The target was the DNA-binding transcriptional regulator YiaG from Rhodobacterales.

Target sequence: MQTHQEKYHYTECGLDTVYLLNGFEVTETPYGRGVSIHDVDGLHRAIGLQLSEQSAPLSGREFRFIRHELDLSQKALAVLIGVDEQSIARWEKDKTKIPAPAQRLVGAYYRDKVNDEETGLADALERLSALDAEMHRLMTLARSSEDQWIVCAA

Starting minibinder sequence: GSRRYKAPISMPGGTQVVLEPADEALRDALAALRAQLPADYDPYDEDDVPFDASGAPTVEEAIDLFIARLEELQ

Folding the sequences together gives this model.
Amino acid sequence: MQTHQEKYHYTECGLDTVYLLNGFEVTETPYGRGVSIHDVDGLHRAIGLQLSEQSAPLSGREFRFIRHELDLSQKALAVLIGVDEQSIARWEKDKTKIPAPAQRLVGAYYRDKVNDEETGLADALERLSALDAEMHRLMTLARSSEDQWIVCAA
Amino acid sequence: GSRRYKAPISMPGGTQVVLEPADEALRDALAALRAQLPADYDPYDEDDVPFDASGAPTVEEAIDLFIARLEELQ
């Protein structure tokens, strides 16, 4: 515990609300102050998990952080969750309110990706968004030998 | 905000160094480098990609590489 250092205001992630208590070292150099931050991938994972689990509405910057950590463009995320790309752009600039269902879906998707698909939600969502591109396909049904209606594979 | 005058530098082992330039000349050089970004650049959509100093084993060497790059762009 031991440090007399001030907290480090970590704005490089695009958020202005993140402060590090430790996990960084300050070096004074001829060119200025250099701050080394240990394990940036792990830091971003901790931030993302915290944001994905919060009940409070995400800010536009917080929503963008999650999208950026997923390595998805605004267009790709829009396809994934079934919204218009311009809606994501407006959410991220705080022009319109992020709907609670969209926030919850993206948070659940993020948690599933970070935890290596332990729930299957991310796989299911990705399959459904891909099927949307093939809308209006015929559905064929048959009675099985166990007397149940089944949807036949195409 | 203050991101304009912070330069992220990637080092080996998942460490990132953030340089906060000490003098006005270095701050101006960094700002000039960033002014070369596309006119439609949105800082909230794409933060600066950290300068790659993956060959630098120390913070001092990583910073020296970054400074040399800034000087080349002048």
């Amino acid at each position: 515990m031991q440090t007399h250092q001030e907290k480090y205001h970590y704005t490089e992630c695009g958020l202005d609300t993140v402060y590090l208590l430790n996990g960084f070292e300050v070096t004074e150099t001829p060119y200025g102050r250099g701050v080394s931050i240990h394990d940036v991938d792990g830091l971003h994972r901790a931030i993302g998990l915290q944001l994905s689990e919060q009940s409070a509405p995400l800010s536009g910057r917080e929503f963008r952080f999650i999208r950026h950590e997923l390595d998805l463009s605004q267009k790709a995320l829009a396809v994934l969750i079934g919204v218009d790309e311009q809606s994501i752009a407006r959410w991220e600039k705080d022009k319109t309110k992020i709907p609670a269902p969209a926030q919850r879906l993206v948070g659940a998707y993020y948690r599933d990706k970070v935890n290596d698909e332990e729930t299957g939600l991310a796989d299911a969502l990705e399959r459904l968004s891909a099927l949307d591109a093939e809308m209006h396909r015929l559905m064929t049904l048959a009675r099985s030998s166990e007397d149940q209606w089944i949807v036949c594979a195409a | 905000g203050s991101r304009r005058y912070k330069a992220p530098i990637s080092m080996p082992g998942g460490t990132q160094v953030v340089l906060e330039p000490a003098d006005e000349a270095l701050r101006d050089a960094l700002a000039a480098l960033r002014a070369q970004l596309p006119a439609d650049y949105d800082p909230y959509d794409e933060d600066d990609v950290p300068f790659d100093a993956s060959g630098a084993p120390t913070v001092e060497e990583a910073i020296d590489l970054f400074i040399a790059r800034l000087e080349e762009l002048q």

All structures and binding outcomes described here were computed predictions, not laboratory measurements.

In simulations of the complex, the Y44->W + D64->Y candidate was predicted to bind far less favorably than the starting design, which remained the baseline. Binder Y44, in a loop, had rested against target R61 and R64, while D64, in the binder's second helix, had only grazed target Y31. No reliable pose emerged, and the effects of the two larger side chains could not be separated.

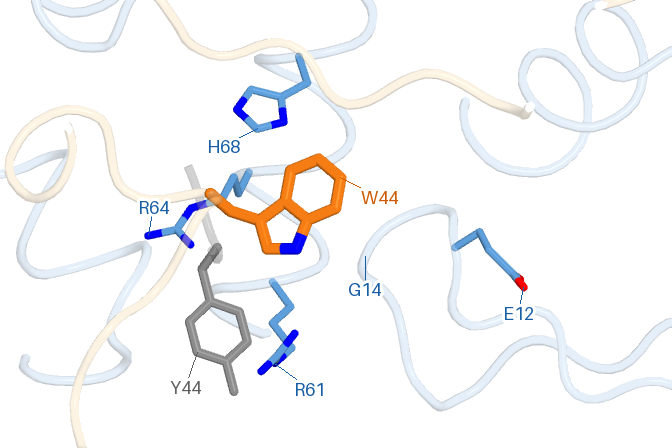
Binder Y44->W near target E12, G14, R61, R64 and H68, with the old side chain in gray, the new one in orange and target residues in blue. These views use one predicted model apiece and draw its polar contacts as dashes; the text counts only contacts that most of the models share.

Applied to this binder, V17->A was predicted to be highly detrimental. The valine, in the binder's second strand, had lain against target S36, and the alanine candidate could not be placed with confidence. Valine favors an extended backbone more than alanine does, so the change may have loosened a strand that paired with the target.

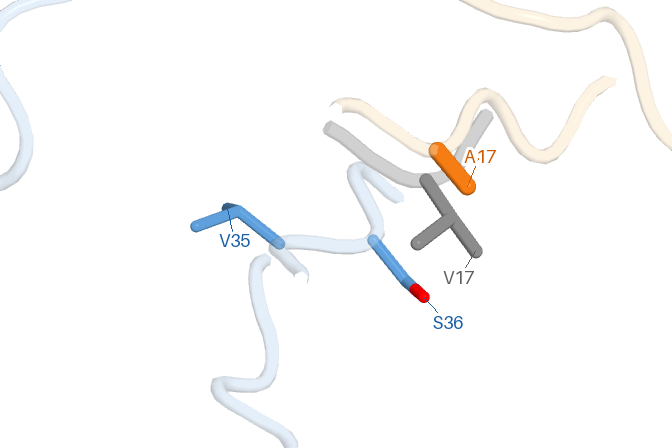
Binder V17->A beside target V35 and S36.

The next candidate, V17->W + V59->H, was modelled as a looser binder than the baseline. It put a bulky ring at the position facing target S36, and a polar ring in the second helix where V59 had brushed target T27 and S36. Crowding was plausible, but the pose was too uncertain to show it.

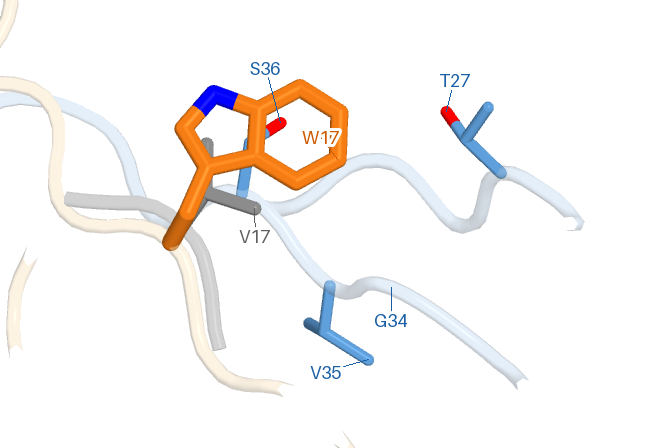
Binder V17->W with target T27, G34, V35 and S36.

Introducing Q16->L + D48->V + F66->L greatly raised predicted binding, and this candidate became the baseline. In the second strand, L16 kept the glutamine's backbone hydrogen bond to target I37 and its contact with V40, and added packing against target Y10 and I37. Binder loop residue V48 lightly touched target E12, which also gained a contact with binder P8; position 66, in the second helix, made no lasting contact before or after. Leucine probably suited the nonpolar patch better than a polar amide, although it was not tested alone.

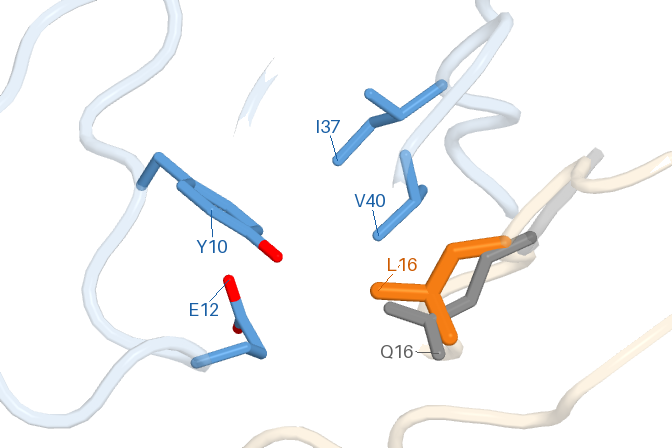
Binder Q16->L among target Y10, E12, I37 and V40.

In the simulated complex, the L16->Q + A22->T candidate was computed to bind much less favorably than the new baseline. The restored glutamine gave up the packing on target Y10 and I37, while loop residue T22 kept the backbone bond to target Y31 but leaned on G32 instead. Target E12 lost binder P8 and acquired a like-charged neighbor in binder E20. The result was consistent with a preference for leucine at position 16, though the threonine may have contributed.

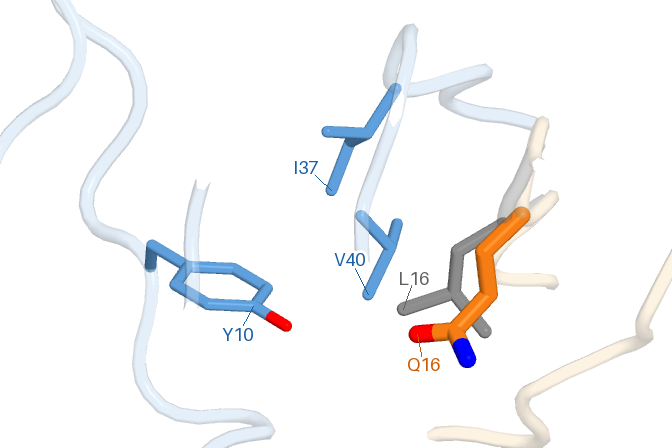
Binder L16->Q beside target Y10, I37 and V40.

The change V18->Y was predicted to harm binding severely. In the middle of the second strand, V18 had touched target E12 and formed a backbone hydrogen bond with target V35. No dependable pose was found with tyrosine, whose ring may have been too large for the paired strands to accommodate.

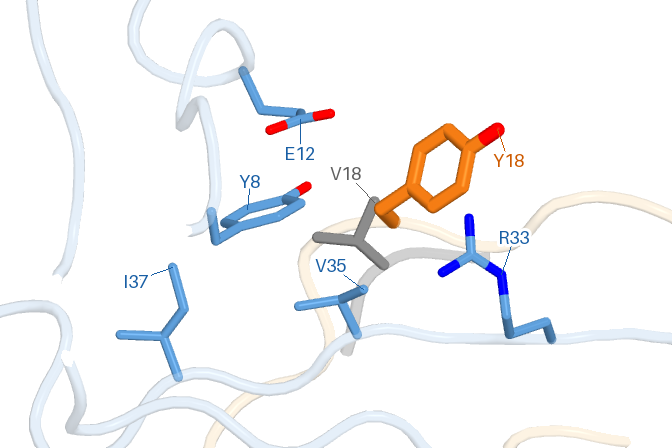
Binder V18->Y with target Y8, E12, R33, V35 and I37.

With E20->D, the computed result was a far looser binder than the baseline. Further along the same strand, E20 had held target R33 through a backbone hydrogen bond, packing and a salt bridge. Aspartate kept the charge but was one carbon shorter, so reach or its weaker strand preference may have mattered; no trustworthy pose was available to decide.

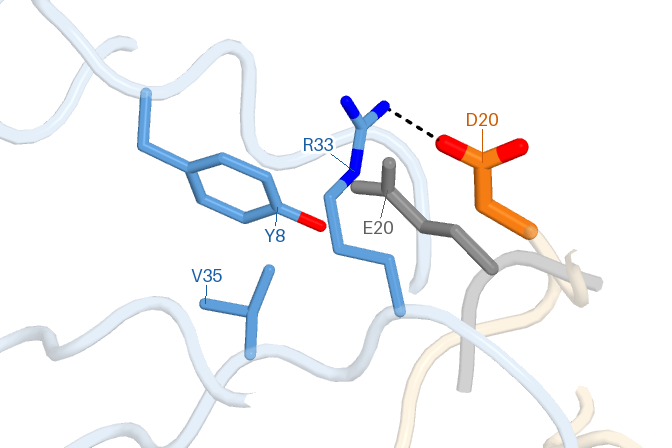
Binder E20->D near target Y8, R33 and V35.

Introducing V18->A sharply lowered predicted binding. Alanine still touched target E12 and bonded to the V35 backbone, even packing against V35, but the binder shifted. Binder M11 and T15 found new contacts, while target E12 lost its salt bridge with binder K6 and its contact with P8, and binder G14 lost its backbone bond to target D39. Taken with the tyrosine result, this suggested that valine's intermediate size helped seat the strand.

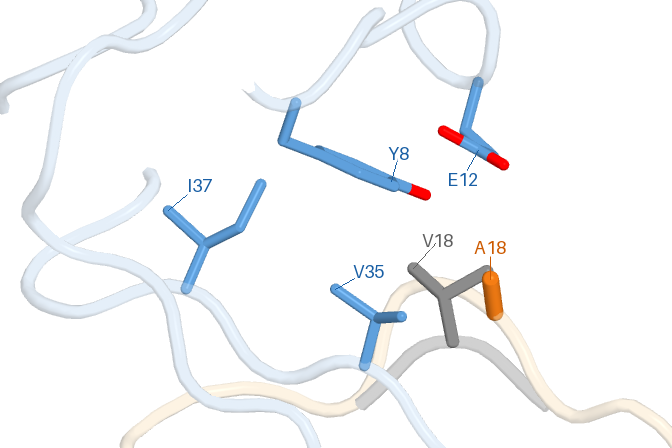
Binder V18->A with target Y8, E12, V35 and I37.

In simulations, the G14->W + V17->I candidate was predicted to bind less favorably than the baseline. The loop glycine had made backbone bonds to target D39 and V40, whereas tryptophan lay against target S36 and H38. Binder I17 left target S36 for Y8, Y10, E12 and I37, and bonded to target V35, the baseline partner of binder V18. The strand seemed to have slipped in register, with packing on target Y31 and R33 reduced, but neither change could be singled out.

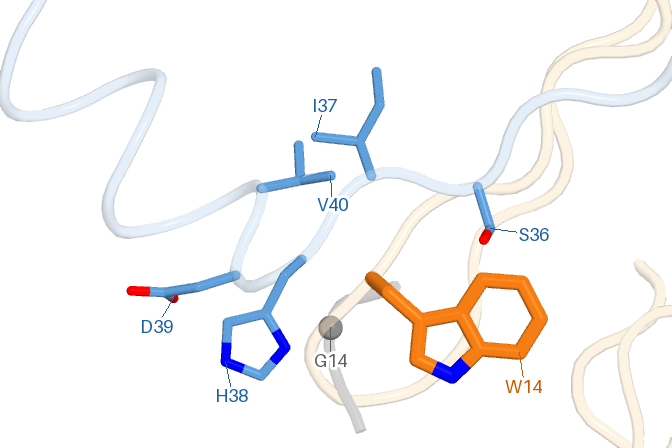
Binder G14->W alongside target S36 through V40.

Together, K6->R + L16->Y + V17->S were predicted to be strongly detrimental. Loop residue K6 had hydrogen-bonded to target Y8, T11 and the H9 backbone and formed a salt bridge with E12. Binder L16 had covered the nonpolar patch, and V17 had met target S36. With all three altered and no credible pose, the cause remained unresolved.

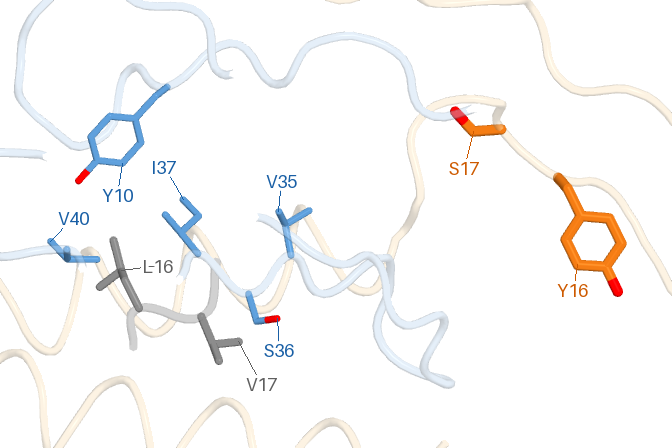
Binder L16->Y + V17->S, laid onto the earlier design's pose, with target Y10, V35, S36, I37 and V40.

The candidate L19->Q + E60->Y was modelled as a much looser binder. Strand residue L19 had rested on target Y31 and G32, while E60, in the second helix, had scarcely reached target T27. Losing a nonpolar partner for target Y31 was a reasonable explanation, but the pose was uncertain and the new tyrosine could also have interfered.

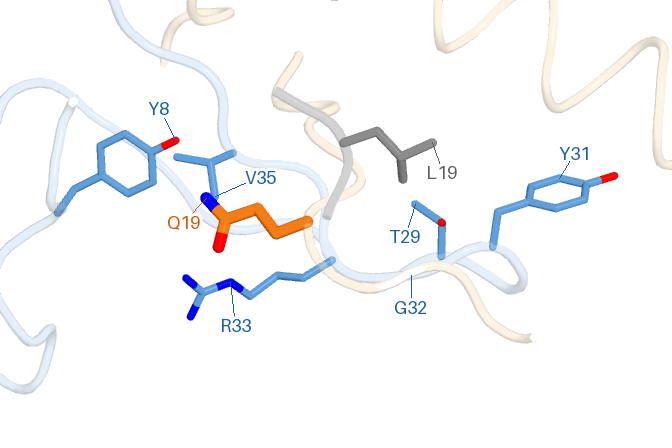
Binder L19->Q, laid onto the earlier design's pose, near target Y8, T29, Y31, G32, R33 and V35.

Introducing K6->R + A22->S greatly lowered computed binding. Despite its positive charge, arginine kept none of the lysine's bonds to target Y8, H9, T11 and E12. Serine preserved the backbone bond to target Y31, but neither it nor binder L19 packed against that residue any longer. Either the lost polar network or the lost packing could have been responsible.

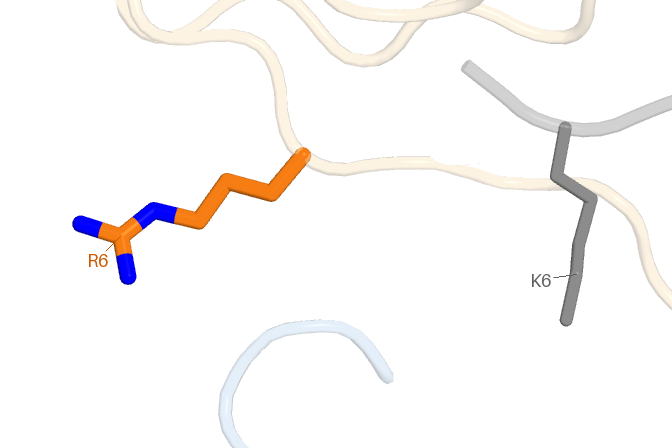
Binder K6->R, with the old binder laid onto the new pose and no target residue close enough to draw.

In the simulated complex, the T15->H + P57->E candidate was predicted to bind more favorably than the baseline and replaced it. Strand residue T15 had only skimmed the target; histidine hydrogen-bonded to target S36 and packed against S36 and H38, while binder V17 lost its contact with S36. Loop position 57 had no persistent contact in either form. The contacts pointed to the histidine, a ring able both to pack and to hydrogen-bond, although an indirect effect of E57 was not excluded.

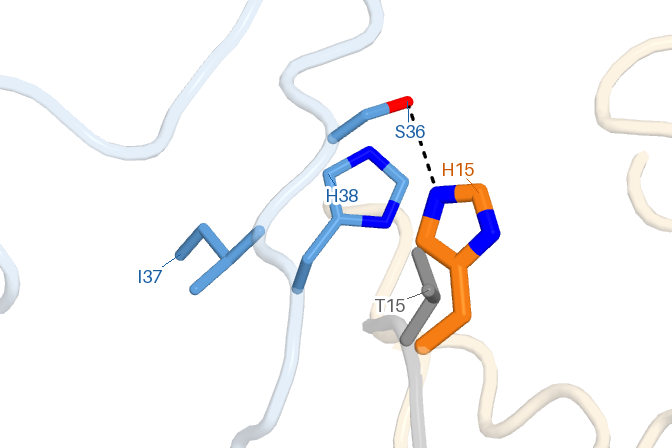
Binder T15->H beside target S36, I37 and H38.

Applied to this baseline, V18->F + L19->Y + A22->Y was predicted to be very damaging. The pose moved: F18 lay on target G32 without the backbone bond to V35, and Y19 bonded to the target R33 backbone. Binder Y22 gained a hydrogen bond to target E28, but binder L16 lost its packing on target Y10 and I37, as did binder E20 on target R33. The added rings apparently disturbed the strand pairing by more than their new contacts repaid.

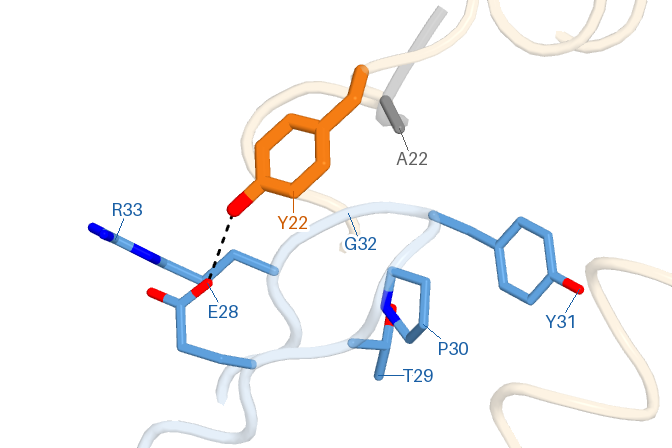
Binder A22->Y alongside target E28 through R33.

Evaluated alone, L19->F gave a tighter predicted binder, which became the baseline. Phenylalanine covered target Y31 and G32 as leucine had, perhaps fitting better because a flat ring suits both an aromatic neighbor and the exposed backbone of glycine. Elsewhere, binder V17 gained packing on target G34 and binder Y44 a hydrogen bond to target H44, while binder E20 stopped packing on target R33.

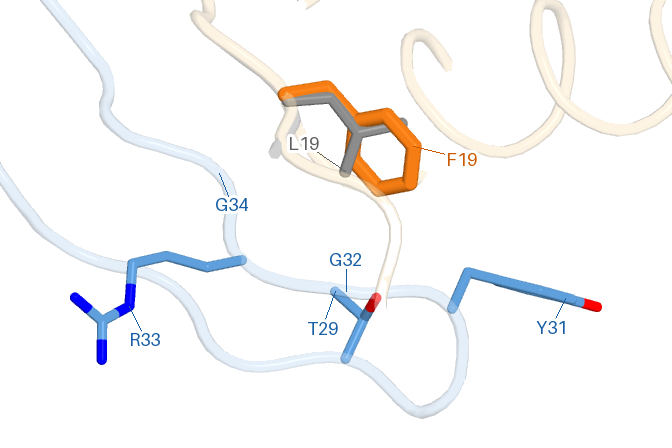
Binder L19->F with target T29, Y31, G32, R33 and G34.

Introducing H15->W + Y44->N steeply lowered predicted binding. Tryptophan lay against target S36, I37 and H38 but lacked the histidine's hydrogen bond. In the baseline, binder Y44 had nestled among target C13, H44, F65, H68 and E69, hydrogen-bonding to H44 and E69; asparagine made only a backbone hydrogen bond to target R64. Vacating that pocket was probably costly, though the two changes were not separated.

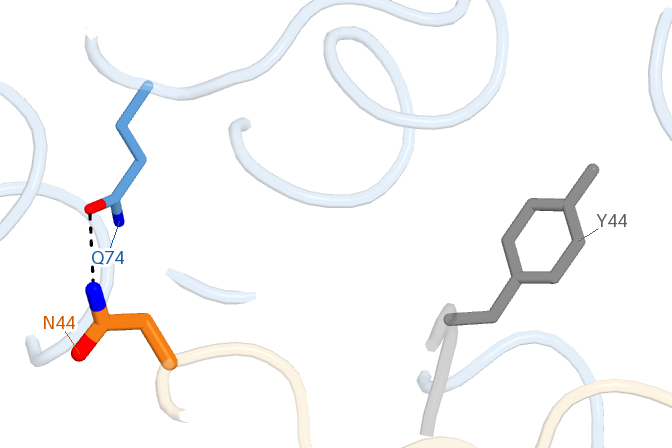
Binder Y44->N, with the old binder laid onto the new pose and target Q74 drawn.

The best design overall was the L19->F candidate, which carried T15->H + Q16->L + L19->F + D48->V + P57->E + F66->L. It was predicted to bind far better than the starting design, with a confidently modelled interface.

Final sequence: GSRRYKAPISMPGGHLVVFEPADEALRDALAALRAQLPADYDPYDEDVVPFDASGAETVEEAIDLLIARLEELQ

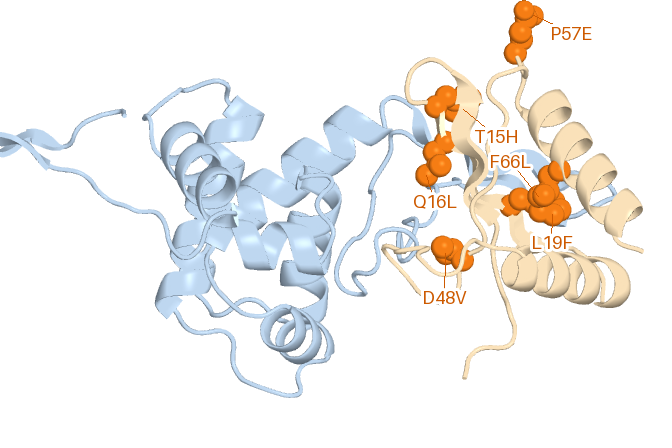
The whole final complex, with the target in pale blue, the binder in pale orange and side chains that differ from the start as orange spheres.

The predictions favored a binder whose residues 14 to 22 ran along target Y31 to V40, held in register by backbone hydrogen bonds. The preferred side chains were glycine at 14, a hydrogen-bonding histidine at 15, leucine at 16 for the patch around target Y10 and V40, valines at 17 and 18, phenylalanine at 19 against target Y31, glutamate at 20 and a small alanine at 22. Single changes supported the choices at 17 through 20; the others were inferred from combined changes and contacts. Outside this stretch, the favored design kept K6 paired with target E12, and Y44 as a hydrogen-bonding aromatic between target H44 and E69. The predictions disfavored alanine at 17 or 18, a large ring at 18, a shorter acid at 20, and combinations that shifted the strand or removed binder K6 or Y44.